Substitutions in a minibinder against a Prevotella outer membrane protein

The target is an outer membrane protein beta-barrel domain-containing protein from Prevotella.

Target sequence: MRRLFLLSLFVLSVFSVQAQPKWGTWSVVPHVGVSFANLTNDAIHVADNGISHSQTRIGFSGGADVYYQLTDKLALSGGVAYTQAGCNFKDVPADLPARSGTVFHDSYYNLGYVDVPLLAHVYVSKGLSFSVGCQPSFLTKATAHTEMQDYETDGKGGIKYDKNVVSEGDAKTLFKKTAFAIPVGISYEYENVMLMARYNIGLSKVYDHDLGNSKNKIITVSVGYKFNL

Starting binder sequence: SPPPLHELPFTLKNEDGEEVKLTLLIYEDGEDYVIKALFENEVNEEQQRAARANTIYQGLSIYPGYRIFLLEETNRRQIFRLEKKQ

Modelled complex:
């Protein structure tokens, strides 16, 4: 009898933990997700082999946010997240008219940021919210990776590639250590599960030393669980 | 002599995981640029190739619309020139 009663209370308490907390409530939302990152208008002009445009790089994002419900329709949040950003660079083939040259392939920047998102959330229906805020970020990792091959052609359609050269290293010197973005987001809560999408509009230049004008363009899609305190 | 426009330290790894530490010194020369890659320690041929790949790639990343030429390569440094494409 007591064991069944306690099990029933436990089951009821689990089901009583609902999607949107009451006014004046604190919540903690751990989350994991996928990042879709690029650098705006970034390209590498490989010699006579054309232009290697930056492309979306898929990565990981994870962290935790603290929510405070100001009203039934308004919440504030602050959090910490790690986001893999950067970009891939499009391979440029060796089909240019030059008799010899160099190709680069499998090239990318991997930029690891610790983000501090500070957001305001407006609930437009039960569980559905839009958000906007500010997000300082701190660069913790910058990896530059490229693979290079020299080639020669015989002018008759034959191409000979030399040995592949892998170059990968710490490239933090190229990038600013701090970044700033405006996150704009949408989220849906159902029974304490949150689905979140954020578009982080980078405002600061990614490159240090005036080495370029590109900015971060990052979309995250995440799932989290809201623990009401 | 004028100071470098940029001083950019890198740490690279080759296929065997050996580290290569170098510094890129970038000098302005009219509309062109000169990149000196200075190795912290003497490097072997494999390390030279990895550093050359890095320096060419970073140089073309920093200065879009340029061609890059290797002028000198030793076990202690590499010197490149970047000339604007026609």

All structures and binding outcomes here are computational predictions, not measurements.

Step 1 makes two substitutions in the binder: I to F at position 56, in the first helix, and K to Q at position 85, in a loop. I56 rests against the target's F104, while K85 hydrogen bonds to the backbone of target A47. Predicted affinity decreases sharply, so the starting design remains the baseline. The variant has no reliable placement on the target, and the loss cannot be assigned to either substitution alone.

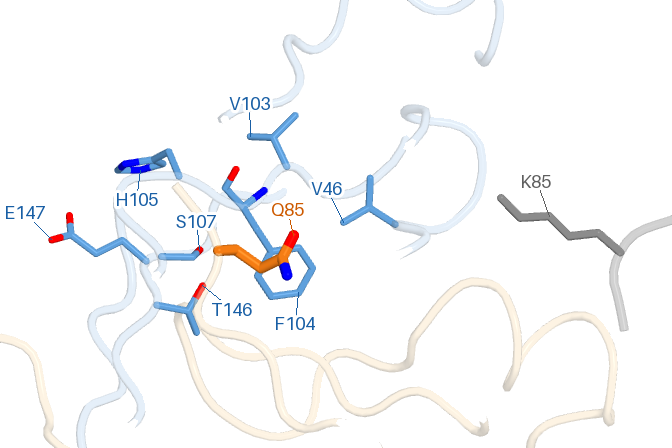
K to Q at position 85, overlaid on the baseline pose, with the old side chain gray, the new one orange, and target residues including V46, F104 and H105 blue. In every panel, a dashed line is a polar contact in that particular model; a bond that most other predictions lack is treated as absent in the text.

Step 2 tries F to I at position 10, in the binder's first strand, where the ring lies against target A171, T173 and L174. The variant underperforms badly in silico. Isoleucine only grazes target D170, and despite new contacts elsewhere, binder Q58 loses its hydrogen bond to target Y109. The smaller, branched side chain probably cannot cover the patch that the ring does.

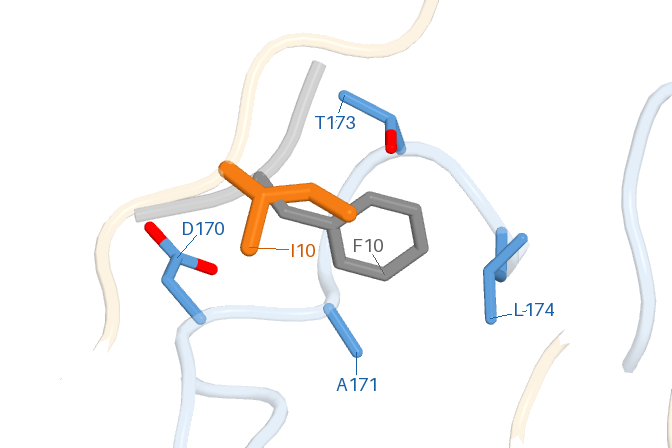
F to I at position 10, with target D170, A171, T173 and L174.

Step 3 changes N to T at position 54, a helix residue in only faint contact with target S167. The predicted effect is strongly negative, and no dependable pose emerges. So light a contact does not explain the result, though threonine's branching close to the backbone may sit poorly in this helix.

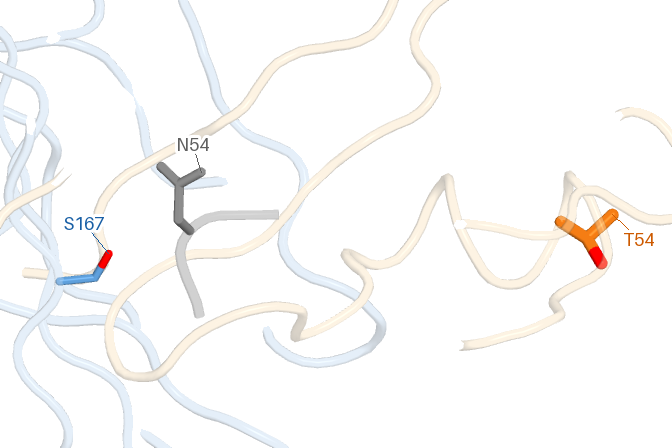
N to T at position 54, overlaid on the baseline pose beside target S167.

Step 4 returns to the ring lying against target A171, T173 and L174, with F to S at position 10. This is predicted to be harmful, and the baseline stays. Serine hydrogen bonds to the backbone of target D170, and other contacts form, but the binder's bonds to target Y109 and A47 disappear. Lost ring packing plausibly hurts both replacements, although size alone cannot explain why serine suffers less than isoleucine.

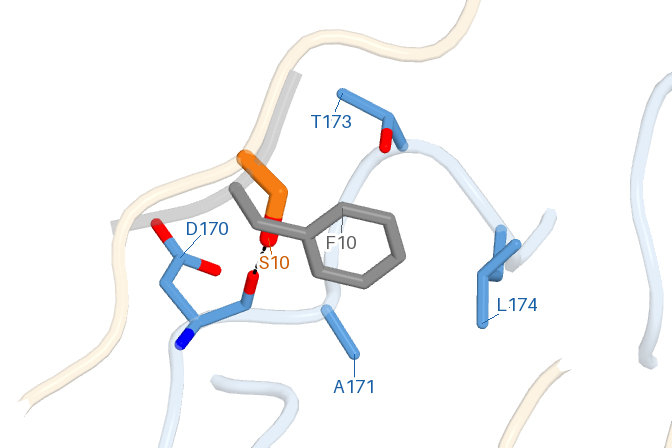
F to S at position 10, with target D170, A171, T173 and L174.

Step 5 pairs P to R at position 9, in the first strand, with A to F at position 53, in the helix. The proline touches target T173 and the alanine touches target M148. Together they are predicted to destabilize the complex severely, leaving no trustworthy pose. Both new side chains are much larger, so crowding is possible at either site.

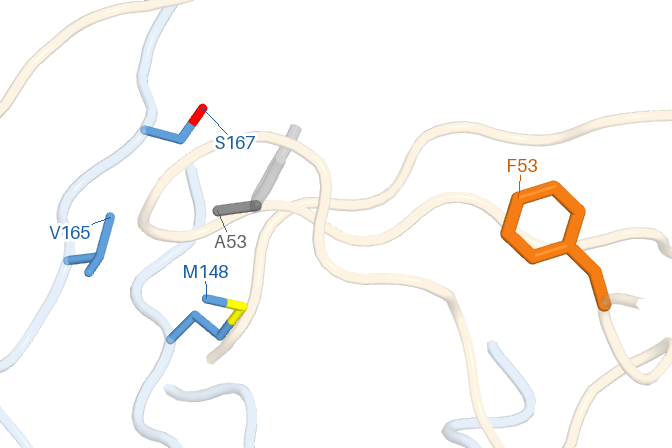
A to F at position 53, overlaid on the baseline pose near target M148, V165 and S167.

Step 6 substitutes I to E at position 62, a loop residue leaning on target L211. Predicted affinity increases greatly, and this variant becomes the baseline. The binder shifts on the target, bringing its E62 against target L174. Binder H6 now touches target T173 and L174 and hydrogen bonds to the T173 backbone, while binder P9 leaves T173 and F10 leaves both A171 and T173. The glutamate shows no salt bridge, so the gain probably comes from the rearranged interface.

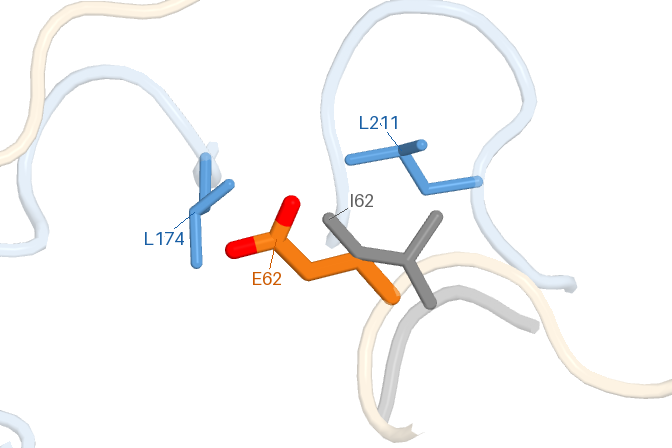
I to E at position 62, with target L174 and L211.

Step 7 tests A to E at position 53, which in the shifted pose sits against target F104. The substitution is predicted to be very harmful, and the binder cannot be placed with confidence. A charged group may be costly beside that aromatic ring. A need for a small residue would also fit step 5, though that involved another pose and a second substitution.

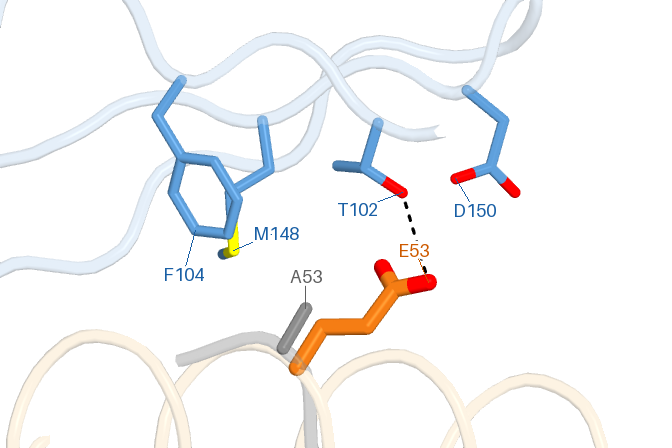
A to E at position 53, with target T102, F104, M148 and D150.

Step 8 makes Q to T at position 58, where the helix glutamine just brushes target A144, T146 and S167. The variant underperforms the baseline in silico by a wide margin. Threonine touches target L174, and the pose moves again: binder H6 loses its new contacts, while P9 and F10 recover their old ones. The penalty may therefore reflect an undoing of the step 6 rearrangement more than any local problem with threonine.

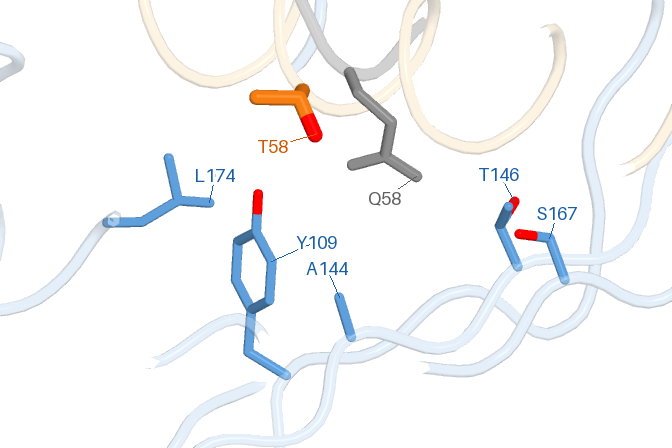
Q to T at position 58, with target A144, T146, S167 and L174.

Step 9 introduces E to I at position 46, a helix residue that forms a salt bridge with target K163. Predicted affinity decreases steeply, and there is no reliable pose to inspect. Isoleucine cannot pair with a lysine's charge, so the likely cost is a lost link that helps position the helix.

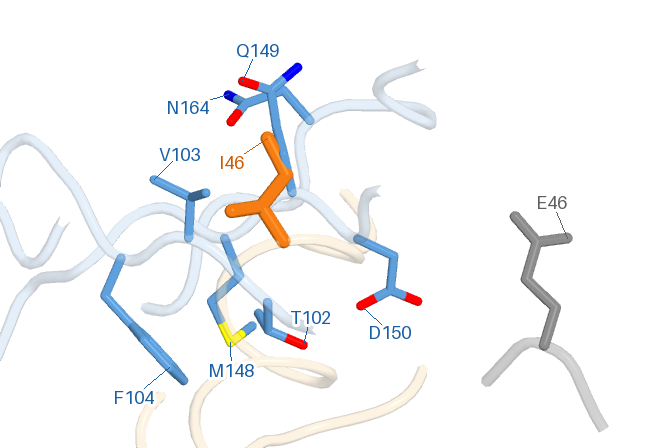
E to I at position 46, overlaid on the baseline pose near target T102, F104, M148 and D150.

Step 10 combines H to F at position 6, in the first strand, with Q to Y at position 58. The histidine touches target T173, L174 and L211 and bonds to the T173 backbone, while the glutamine skims target A144, T146 and S167. The pair is predicted to stabilize the complex, and both join E62 in the baseline. F6 gives up the hydrogen bond but keeps the packing and adds target H209. Y58 settles against target A144 and T146 and hydrogen bonds to the backbone of H145 and T146. Either ring could help by filling out the interface, and this step does not separate them.

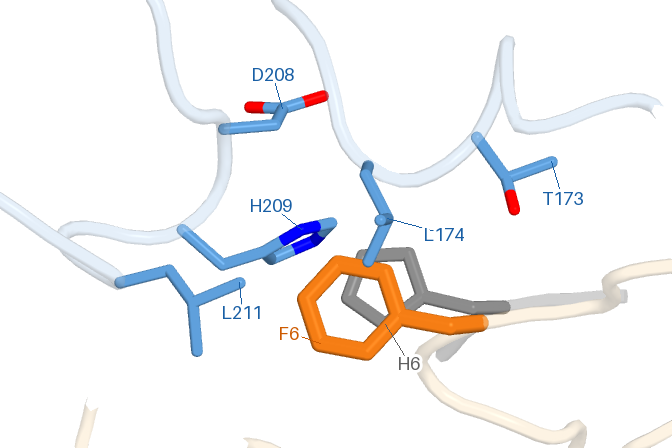
H to F at position 6, with target T173, L174, H209 and L211.

Step 11 is Y to F at position 57. This helix tyrosine nestles among target I44, V46, F104, S107 and T146 and hydrogen bonds to S107. The change is predicted to be harmless, but it offers no clear gain and is not kept. Phenylalanine retains the same neighbours without the hydrogen bond, suggesting that the ring matters more than its hydroxyl.

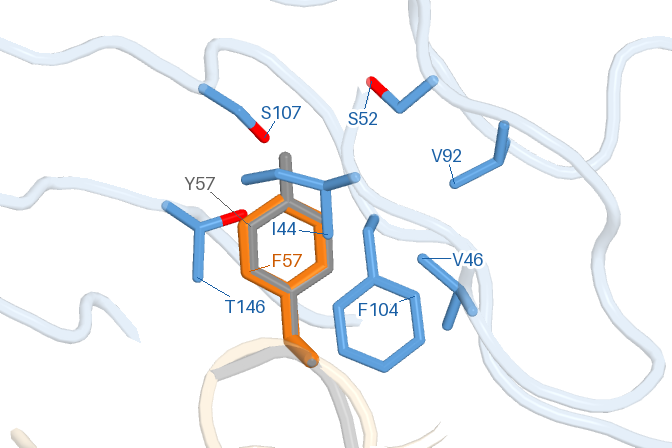
Y to F at position 57, with target I44, V46, F104, S107 and T146.

Step 12 couples Y to T at position 58 with S to H at position 61. The tyrosine contacts target A144, H145 and T146, and the loop serine touches target I44. Predicted affinity is essentially unchanged, and the baseline stands. H61 still meets I44, T58 makes no lasting contact, and binder E15 loses a hydrogen bond to target N164. The contrast with step 8 suggests that context matters: F6 may now hold the pose, or H61 may offset a loss.

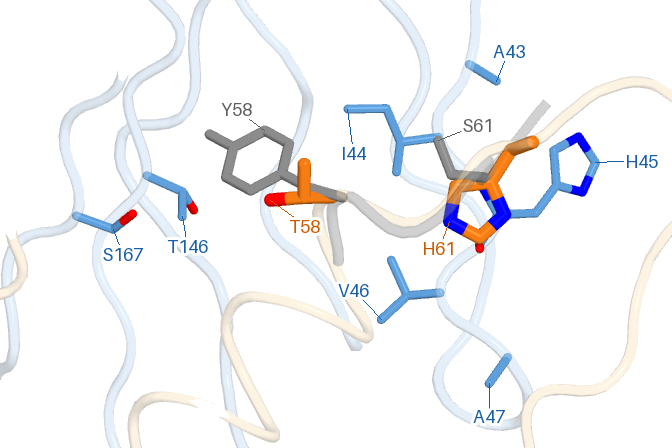
Y to T at position 58 and S to H at position 61, with target I44, H45, T146 and S167.

Step 13 tries F to D at position 6, replacing the ring that lies among target T173, L174, H209 and L211. The predicted effect is neutral, so phenylalanine stays. Aspartate still touches T173 and L174 and hydrogen bonds to T173 and H209. The backbone of binder L5 also bonds to H209, while binder E62 loses contact with L211. Polar interactions appear able to make up for reduced packing here.

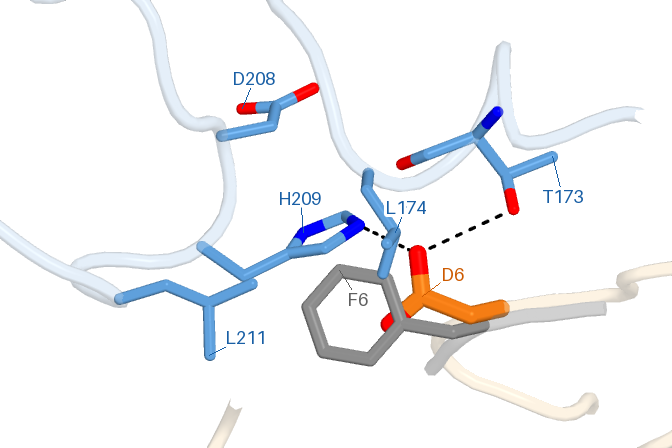
F to D at position 6, with target T173, L174, H209 and L211.

Step 14 changes D to L at position 16, a loop residue that rests against target K163 and forms a salt bridge with it. The variant performs on a par with the baseline in silico and is not carried forward. Leucine has no persistent contact with the target. This bridge seems dispensable, perhaps because binder E46 also pairs with the same lysine.

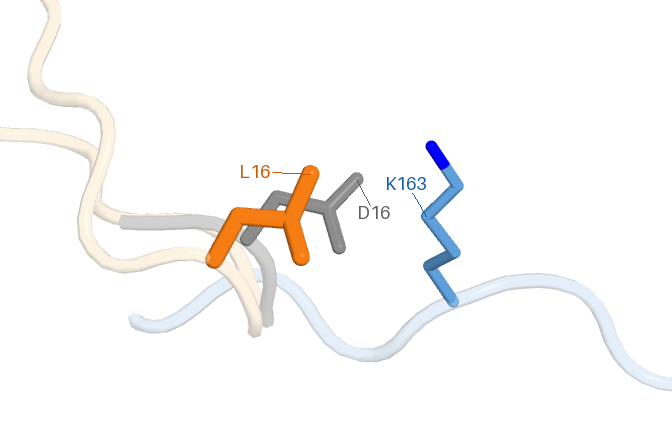
D to L at position 16, with target K163.

Step 15 makes A to K at position 50, where the helix meets target V165. Predicted affinity hardly moves, and alanine is retained. Lysine keeps the V165 contact and adds a salt bridge to target D150. However, binder E46 now sits near the similarly charged target D162, and binder E62 loses target L211, which may cancel any benefit.

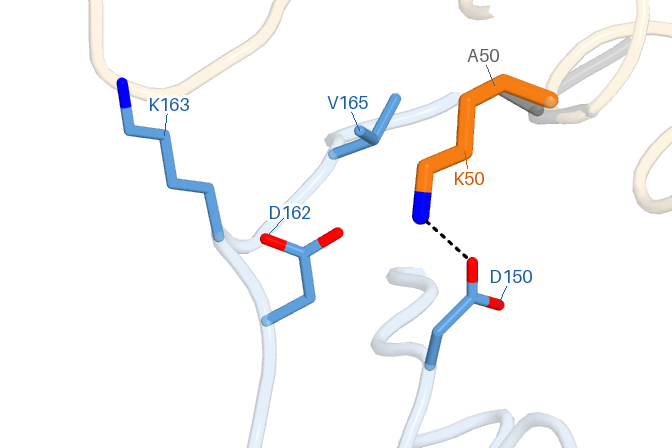
A to K at position 50, with target D150, D162, K163 and V165.

The best design is the one from step 10, which far outperforms the start in silico and has a confidently predicted interface. It carries H to F at position 6, Q to Y at position 58 and I to E at position 62.

Final binder sequence: SPPPLFELPFTLKNEDGEEVKLTLLIYEDGEDYVIKALFENEVNEEQQRAARANTIYYGLSEYPGYRIFLLEETNRRQIFRLEKKQ

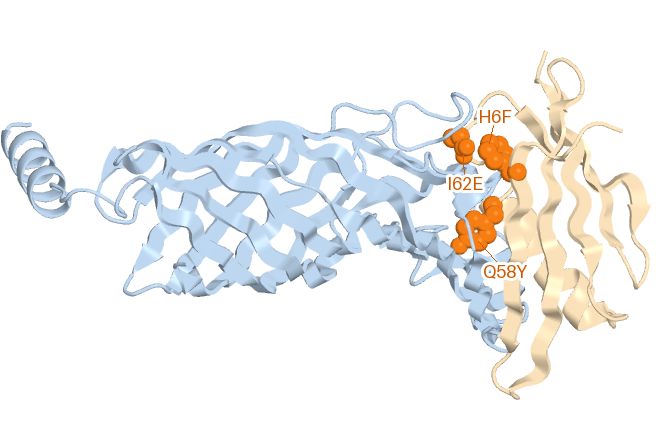
The whole final complex, with the target pale blue, the binder pale orange and the side chains that differ from the start as orange spheres.

The predictions favor a binder that lays a strand alongside the target's strand and presses a helix onto the neighbouring surface. Binder P9, T11, K13 and E15 pair backbone to backbone with target D170, E168, V166 and N164, a register two residues away from the starting one. Glutamate at position 62 brings the largest predicted gain, apparently by changing the pose. At position 6, either phenylalanine's packing or aspartate's hydrogen bonds suit the target patch around T173 and H209.

On the binder's helix, the predictions favor an aromatic ring at position 57 against target I44, V46 and F104, with the hydroxyl optional. They also favor keeping a small alanine at 53, asparagine at 54 and glutamate at 46 opposite target K163. Tyrosine fits at 58, though it is not shown to be essential, and positions 16 and 50 tolerate the replacements tried. The changes to avoid are a charged glutamate at 53, a hydrophobic replacement at 46, threonine at 58 without the accompanying changes at 6 and 61, and, at least in the starting pose, threonine at 54 or loss of the ring at 10.